# Substitutions at the interface of a nanobody with YjcF

The target is the putative N-acetyltransferase YjcF from Alphaproteobacteria.

Target sequence: MPRPVISEATEISDLDACFSVRFDVFCIEQKVNQNAEFDGLDDYCRHYLATLDSVEIGTARVRPLDKRVVKIERVAVTRTHRNSGIGRRLVSRALDDARKRGYSTAFLNSQVHACPFYEKLGFLTETRIFSEEGIPHRGMRKTL

Starting nanobody, numbered sequentially along the chain: EVQLVESGGGLVQAGGSLRLSCVASGIDIKNYMMAWYRQPPGNERDWVATINGSNEYYADSVKGRFTVSRDNAKNTLYLQMNSLEPEDTATYYCWDIRRQIWGQGTLVTVSS

Computed backbone of the complex, before any changes:
């Protein structure tokens, strides 16, 4: 019985899978501008991939901000696999790896509707609501 | 150095077809997310189609009429354009999304 696999994407084919999930979710579904979504920073980030039966179903990006802080970005799960714990597993794996690498803080900008999801993962709201790509967001932080 | 060179543009009657090519050097296109954009006269560049791995994506305005593909042996990206309309008139560019590199473009003019 197949179950989702969460892994760090290091091979070219795994990275391609991450970018395909982001394109589908953010660019196609959410209509985010492609040049804003693919911002030239991916080579400086770590990427995580969720697959089911070798099909890409989710991804997350981790960007170091400094020696102590990482930013969790580009968390996406394909429509048919949402609300099944994939997003939680992706972020949890990213946080675990960041802690093992010596980071002390994780930061993210959450769409306001998704704040309860990150609160359950131990993130606390840090900023007022602000607009990003026309969608209300809040900055959130977690001690690692 | 990465270079992208588009060709195959020209003048075509409405309802006609053209196939555009983009020859890449400095990268192996099978390993990258590649796209076609177009810039209508006096307007900004608009996304047309994207290919990444085995996945193809199309703007609503071209879906069903245009097909993106690639020939990995020739390191070439293609755009097959069918049922062309005057609104398809534009300079067409290929684009490496991750490295944000544009080609020089090839002009397509669709006359009524």
């Amino acid at each position: 019985m197949p179950r989702p696999v969460i892994s760090e994407a290091t091979e070219i084919s795994d990275l391609d899978a991450c970018f395909s999930v982001r394109f589908d979710v953010f660019c196609i579904e959410q209509k985010v501008n492609q040049n804003a979504e693919f911002d030239g920073l991916d080579d400086y980030c770590r990427h995580y991939l969720a697959t089911l039966d070798s099909v890409e179903i989710g991804t997350a990006r981790v960007r170091p901000l400094d020696k102590r802080v990482v930013k969790i970005e580009r968390v996406a799960v394909t429509r048919t696999h949402r609300n099944s714990g994939i997003g939680r597993r992706l972020v949890s794996r990213a946080l675990d790896d960041a802690r093992k690498r010596g980071y002390s803080t994780a930061f993210l900008n959450s769409q306001v509707h998704a704040c309860p999801f990150y609160e359950k993962l131990g993130f606390l709201t840090e900023t007022r609501i602000f607009s990003e790509e026309g969608i209300p967001h809040r900055g959130m932080r977690k001690t690692l | 150095e990465v270079q992208l060179v588009e060709s195959g543009g020209g003048l075509v009657q409405a309802g006609g077809s053209l196939r555009l090519s983009c020859v890449a050097s400095g990268i192996d296109i099978k390993n990258y997310m590649m796209a076609w954009y177009r810039q209508p006269p006096g307007n900004e560049r608009d996304w047309v189609a994207t290919i990444n791995g085995s996945n193809e994506y199309y703007a609503d305005s071209v879906k069903g009429r245009f097909t993106v593909s690639r020939d990995n042996a020739k390191n070439t990206l293609y755009l097959q354009m069918n049922s062309l309309e005057p609104e398809d008139t534009a300079t067409y560019y290929c684009w490496d999304i991750r490295r944000q590199i544009w080609g020089q473009g090839t002009l397509v003019t669709v006359s009524s």

Nothing here comes from a measurement: all structures and effects on binding are computed predictions.

## CDR2, CDR1 and the target's helical surface

The first trial examines N52D, in the binder's CDR2, and the result is a large predicted loss of binding relative to the starting design. Asn52 forms hydrogen bonds with the target's Ser20 and the backbone of its Asp16, whereas the variant cannot be placed reliably on the target. Aspartate has nearly the shape of asparagine, but its side chain cannot donate a hydrogen bond and brings negative charge toward an acidic surface. Either difference could be responsible. The starting sequence remains the working design.

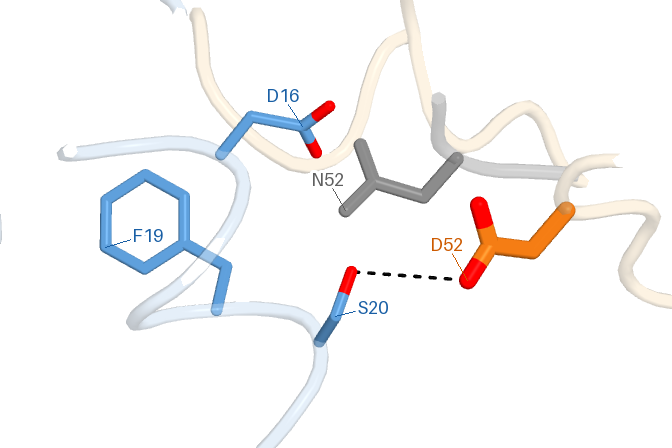
N52D is shown beside target Asp16, Phe19 and Ser20, with the old side chain in gray, the new one in orange and target residues in blue. Each close-up shows one of several predicted models, with close polar atoms joined by dashes; the discussion ignores those that don't recur across predictions.

Next comes Y57S, also in CDR2, and the computed verdict is strongly destabilizing for binding. The binder's Tyr57 lies against the target's Phe23, Asp24 and Ile28. With serine there, no dependable complex emerges, probably because so small a side chain leaves this largely hydrophobic patch uncovered. Tyrosine stays.

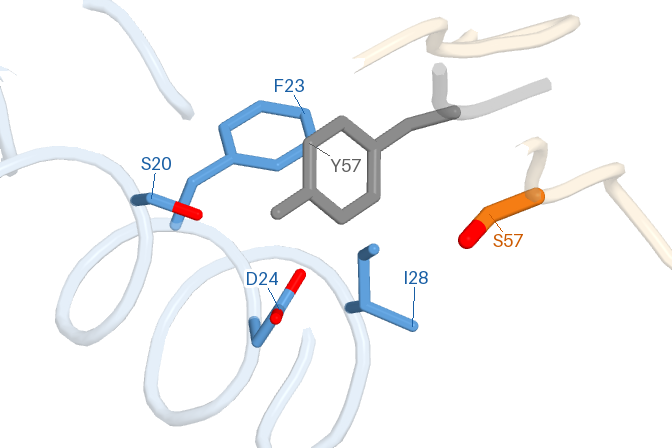
Y57S is shown with target Ser20, Phe23, Asp24 and Ile28.

For the N55K variant, the predicted affinity improves. Asn55 in CDR2 only grazes the target's Ser20 and Glu56, while lysine forms salt bridges with the target's Asp24 and Glu56. Its length and positive charge appear to suit carboxylates that a short, neutral amide leaves unpaired. N55K enters the working design.

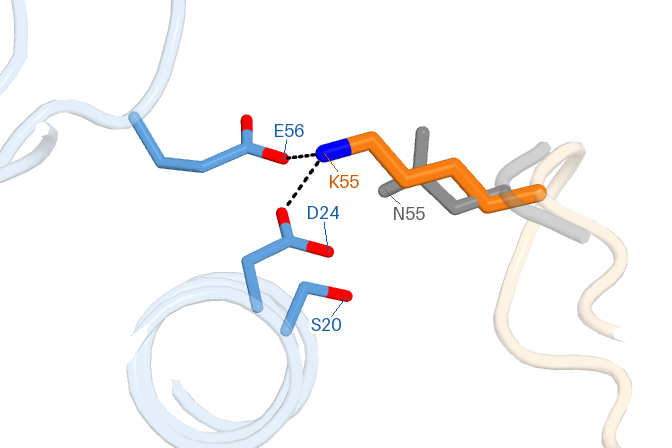
N55K is shown with target Ser20, Asp24 and Glu56.

The binder is then changed by N31R, in CDR1, with essentially no net effect on modelled binding. Arginine rests against the target's Ile12 just as asparagine does, and its charge finds no salt-bridge partner. Elsewhere, contact with the target's Ile28 passes from the binder's Tyr57 to its Trp47, which looks like an even exchange. The substitution is set aside.

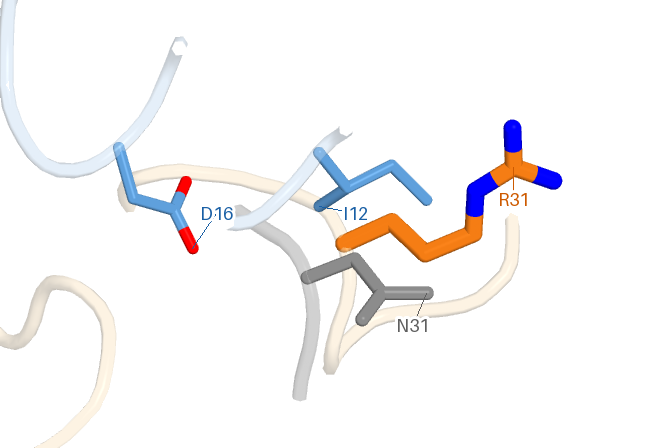
N31R is shown with target Ile12 and Asp16.

If Y57V is built into the working design, the target is predicted to find it a looser partner. Valine still touches the target's Phe23 and Ile28 but loses Asp24, to which Tyr57 now makes a hydrogen bond in the working design. The binder also shifts: its Thr50 takes over from Tyr37 in hydrogen bonding to the target's Gln34, and its Asn52 meets target Phe23 while releasing the Asp16 backbone. Hydrophobic character alone seems insufficient at position 57, and valine is not kept.

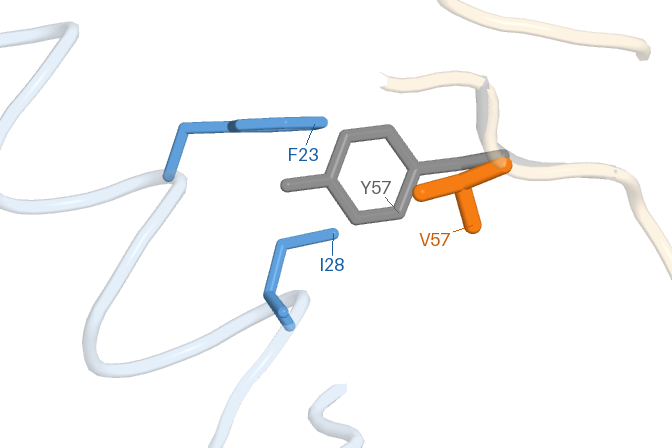
Y57V is shown with target Phe23 and Ile28, with the old binder superimposed on the new pose.

## Binder positions facing Phe23 and the Asp43 loop

Testing T50E/R99H gives a large predicted loss against the working design. Beforehand, Thr50 in CDR2 sits against the target's Phe23, and Arg99 in CDR3 only brushes the target's Asp43. The variant has no trustworthy bound arrangement. A carboxylate pressed against a phenyl ring would be costly to bury, but the effects of the two substitutions cannot be separated, and both are dropped.

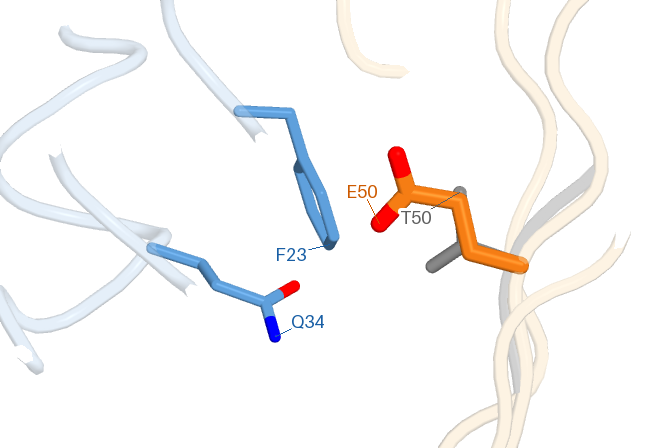
T50E is shown with target Phe23 and Gln34, with the variant superimposed on the earlier design's pose.

For K55S/R99N, the computed verdict is severely destabilizing, and the binder's position on the target is again uncertain. Serine cannot reproduce the salt bridges from Lys55 to the target's Asp24 and Glu56, and asparagine removes the positive charge near the target's Asp43. Either change may matter on this acidic surface. Neither is carried forward.

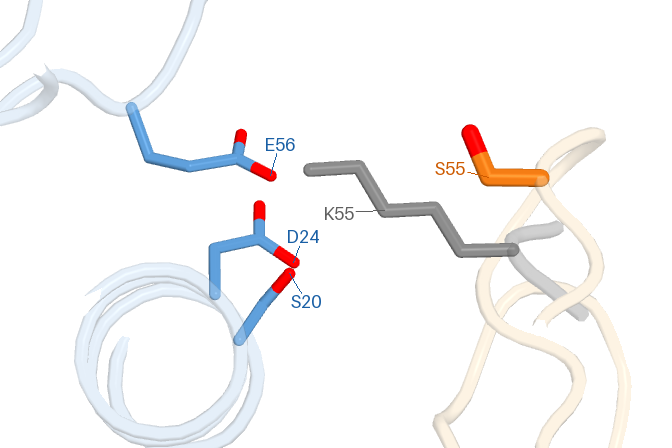
K55S is shown with target Ser20, Asp24 and Glu56.

With R99Y alone, the predicted affinity declines steeply. The variant yields no convincing complex, which the faint contact between binder Arg99 and target Asp43 does not explain. Arginine may supply longer-range attraction or help shape CDR3. Its removal could also have contributed to the two preceding results, although those use different replacements. Arg99 stays.

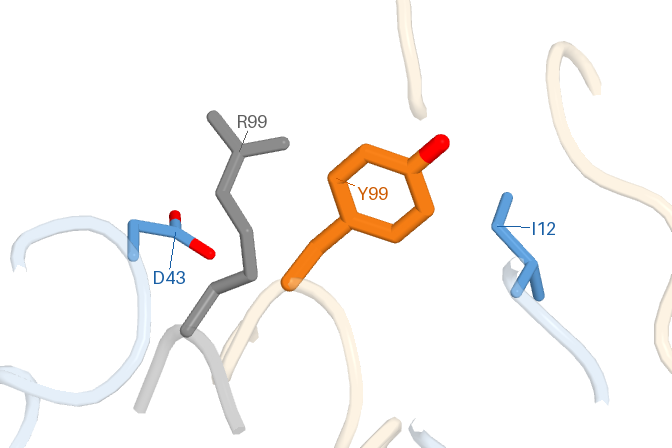
R99Y is shown with target Ile12 and Asp43.

## The helical face from Ile12 to Ile28

CDR1 is changed by N31D/M33W, and what follows is impaired binding in the prediction. Asp31 keeps the contact that asparagine makes with the target's Ile12. Trp33 retains methionine's contacts with target Phe19 and Phe23, reaches Ser20 and forms a hydrogen bond to Asp16, but the binder's Asn52 loses its bond to the Asp16 backbone. The bulky indole may disturb Asn52, or the added negative charge may be unwelcome. New contacts evidently do not guarantee a gain, and the pair is discarded.

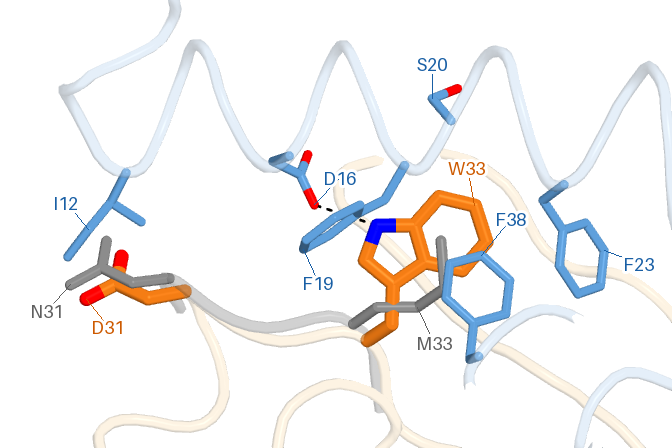
N31D/M33W is shown with target Ile12, Asp16, Phe19, Ser20, Phe23 and Phe38.

With Y57K in place, the nanobody is expected to be a weaker partner. Lysine forms a salt bridge with the target's Asp24 but gives up tyrosine's contacts with Phe23 and Ile28. The binder's Met33 picks up target Asp16 and Ser20, while Thr50 leaves target Phe23, Trp47 leaves target Gln34, and Tyr37 touches that glutamine without its former hydrogen bond. A charge pair apparently cannot repay the loss of the ring and the accompanying rearrangement, so the working design is unchanged.

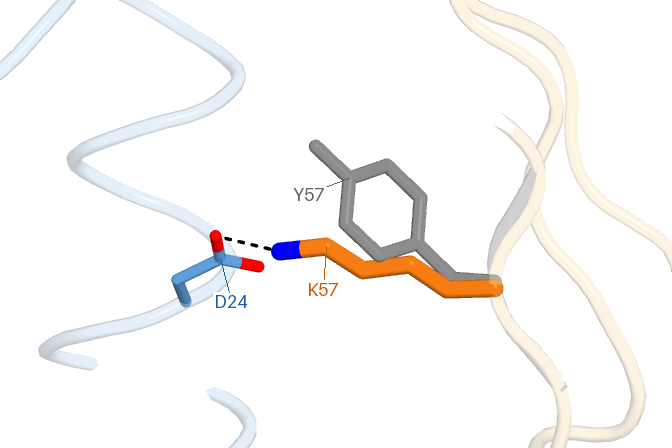
Y57K is shown with target Asp24, with the old binder superimposed on the new pose.

When Y57H is examined, the result is a large loss in predicted binding. No reliable pose remains to compare with tyrosine's hold on the target's Phe23, Asp24 and Ile28. Histidine is aromatic, but it is smaller and more polar, and may be unable to cover the hydrophobic patch while reaching the carboxylate. It is not adopted.

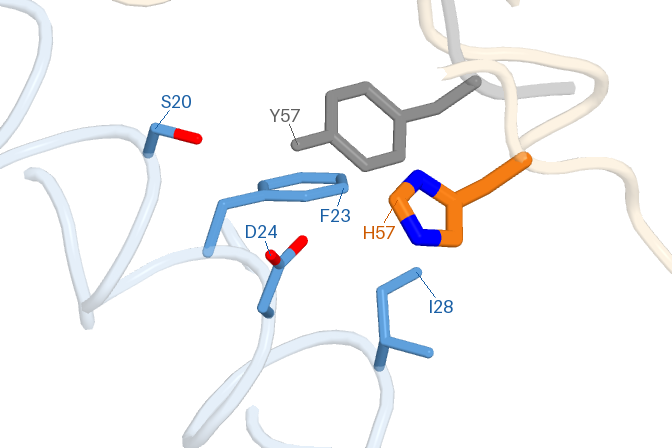
Y57H is shown with target Ser20, Phe23, Asp24 and Ile28.

For Y57W, the computed verdict is stabilizing for binding. Tryptophan preserves the contacts with the target's Phe23, Asp24 and Ile28, including a hydrogen bond to Asp24, and extends to Ser20. The binder's Trp47 also gains contact with target Ile28. Taken together, the substitutions at position 57 suggest a need for a broad nonpolar face combined with a hydrogen-bond donor. Tyrosine offers both, and tryptophan does so over a larger area. Y57W joins N55K in the working design.

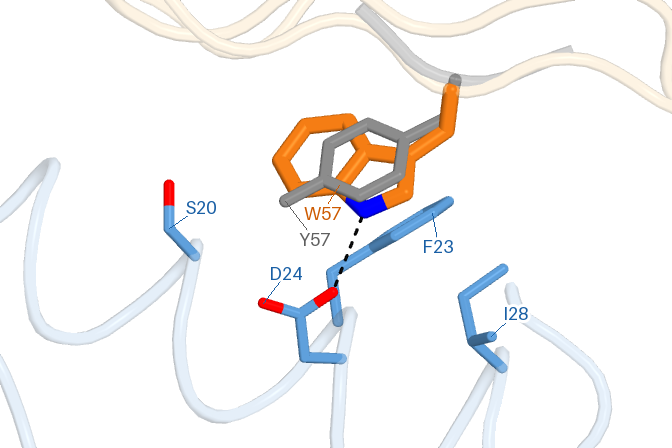
Y57W is shown with target Ser20, Phe23, Asp24 and Ile28.

## The Phe38 loop and the edges of the interface

For the N31R/Q100N variant, the predicted affinity rises. Position 31 of the binder touches the target's Ile12 before and after. In CDR3, Gln100 forms hydrogen bonds to the backbone of target Asn35 and Phe38 and lies against Asp39, whereas the shorter Asn100 only skims Asn35. Meanwhile the binder's Trp95 gains contact with the target's Gln34.

Shortening residue 100 may let CDR3 settle more favorably, even at the cost of hydrogen bonds. The earlier neutral result for N31R points toward Q100N, but it comes from a design with Tyr57, so the credit remains uncertain. Both substitutions are carried forward.

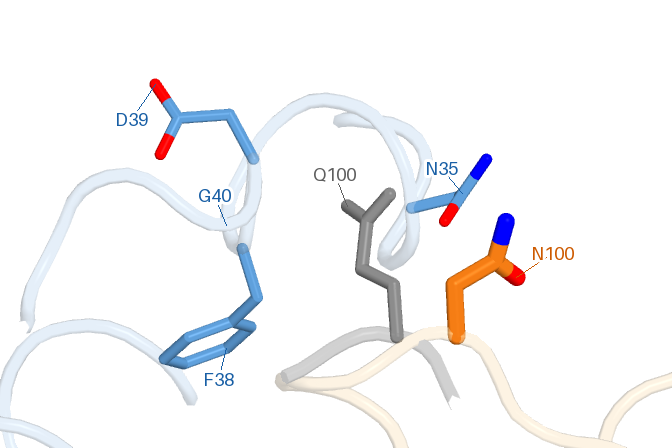
Q100N is shown with target Asn35, Phe38, Asp39 and Gly40.

Changing CDR3 by I97L has no clear effect on modelled binding. Ile97 leans on the target's Phe38, and leucine touches both Phe38 and Phe23. The two side chains are hydrophobic isomers and seem to serve this aromatic patch about equally well. The working design keeps isoleucine.

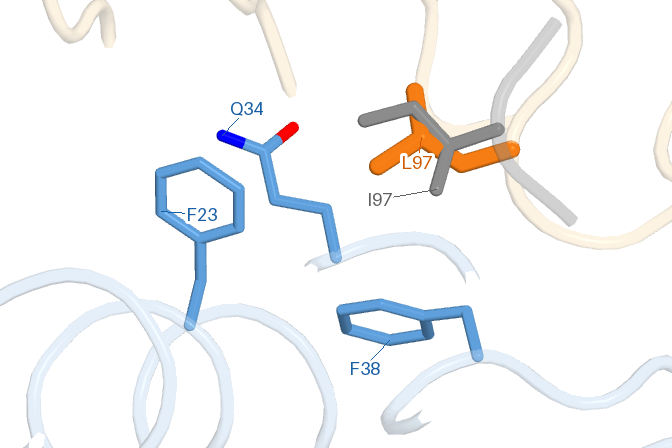
I97L is shown with target Phe23, Gln34 and Phe38.

If D28I/I97L is introduced, the target is predicted to hold the binder less tightly. Leu97 again adds target Phe23 to the existing contact with Phe38. Because I97L alone is neutral in this same design, the loss points to D28I, by itself or in combination. Neither residue at CDR1 position 28 makes lasting contact with the target, so the contacts offer no explanation, though an altered loop shape is possible. The pair is dropped.

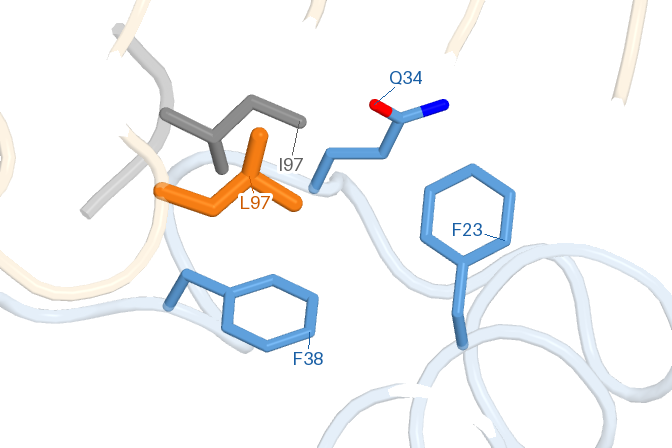
I97L, from the D28I/I97L variant, is shown with target Phe23, Gln34 and Phe38.

The K30S/S54D trial gives approximate parity with the working design in predicted binding. Position 30 in CDR1 and position 54 in CDR2 have no persistent contact with the target before or after. The pair makes the binder more negative at no apparent cost, which suggests that the location of a charge matters more than the total. Neither substitution is retained.

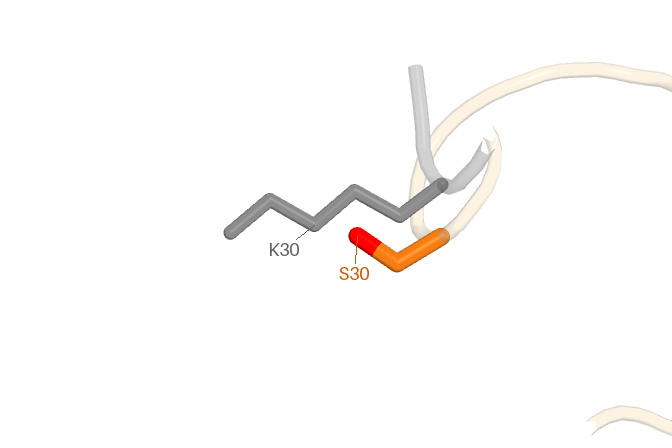
K30S is shown with no target residue near enough to be drawn.

For N100F, the computed verdict is destabilizing for binding. Where the binder's Asn100 scarcely reaches the target's Asn35, phenylalanine lies along target Phe38, Asp39 and Gly40, and the contact between binder Trp95 and target Gln34 disappears. Both glutamine and phenylalanine thus engage the target's loop in designs lacking that Trp95 contact, which supports the inference that a smaller residue lets CDR3 sit better. Asn100 stays.

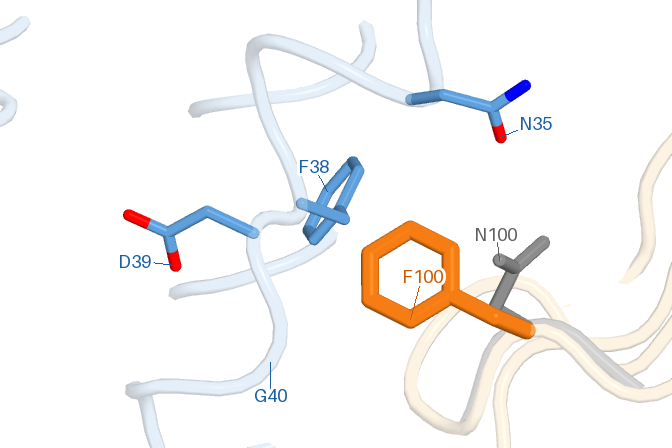
N100F is shown with target Asn35, Phe38, Asp39 and Gly40.

## The interface as a whole

The best design carries N31R/N55K/Y57W/Q100N. It is predicted to bind far better than the starting nanobody, and its interface is modelled with confidence.

Final sequence: EVQLVESGGGLVQAGGSLRLSCVASGIDIKRYMMAWYRQPPGNERDWVATINGSKEWYADSVKGRFTVSRDNAKNTLYLQMNSLEPEDTATYYCWDIRRNIWGQGTLVTVSS

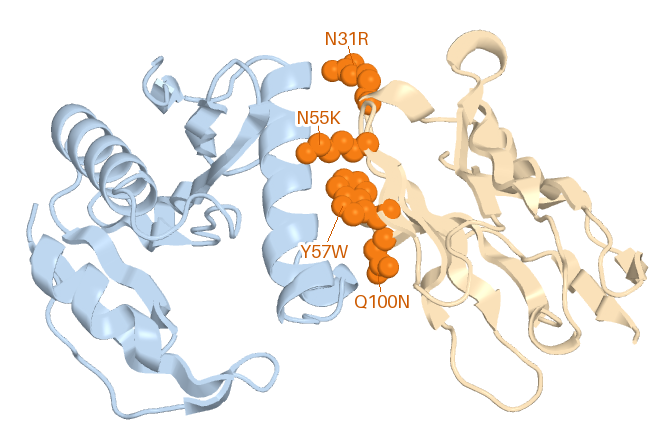
The whole final complex is shown with the target in pale blue, the binder in pale orange and the side chains that differ from the start as orange spheres.

The predictions favor a binder that covers the target's hydrophobic Phe19, Phe23, Ile28 and Phe38. The binder's Met33, Trp47, Thr50, Trp57 and Ile97 share most of this work. Position 57 does best with a large aromatic side chain that can also donate a hydrogen bond to target Asp24, while position 97 accepts either isoleucine or leucine.

Around that patch, the favored design offers well-placed polar and positive groups. The neutral amide of its Asn52 bonds to target Ser20 and the Asp16 backbone, and its Tyr37 and Trp95 engage target Gln34. Its Arg98 pairs with target Asp43, and its Lys55 with target Glu56, the earlier bridge to Asp24 being absent from the final complex. Binder position 31 meets target Ile12 with either asparagine or arginine, and a short side chain appears preferable at position 100.

On the binder, the predictions argue against aspartate at 52, smaller or nonaromatic replacements at 57, phenylalanine at 100, and replacing Arg99, however marginal its contact looks. Glutamate at 50, serine at 55, aspartate at 31, tryptophan at 33 and isoleucine at 28 also call for caution, though each is seen only alongside another substitution.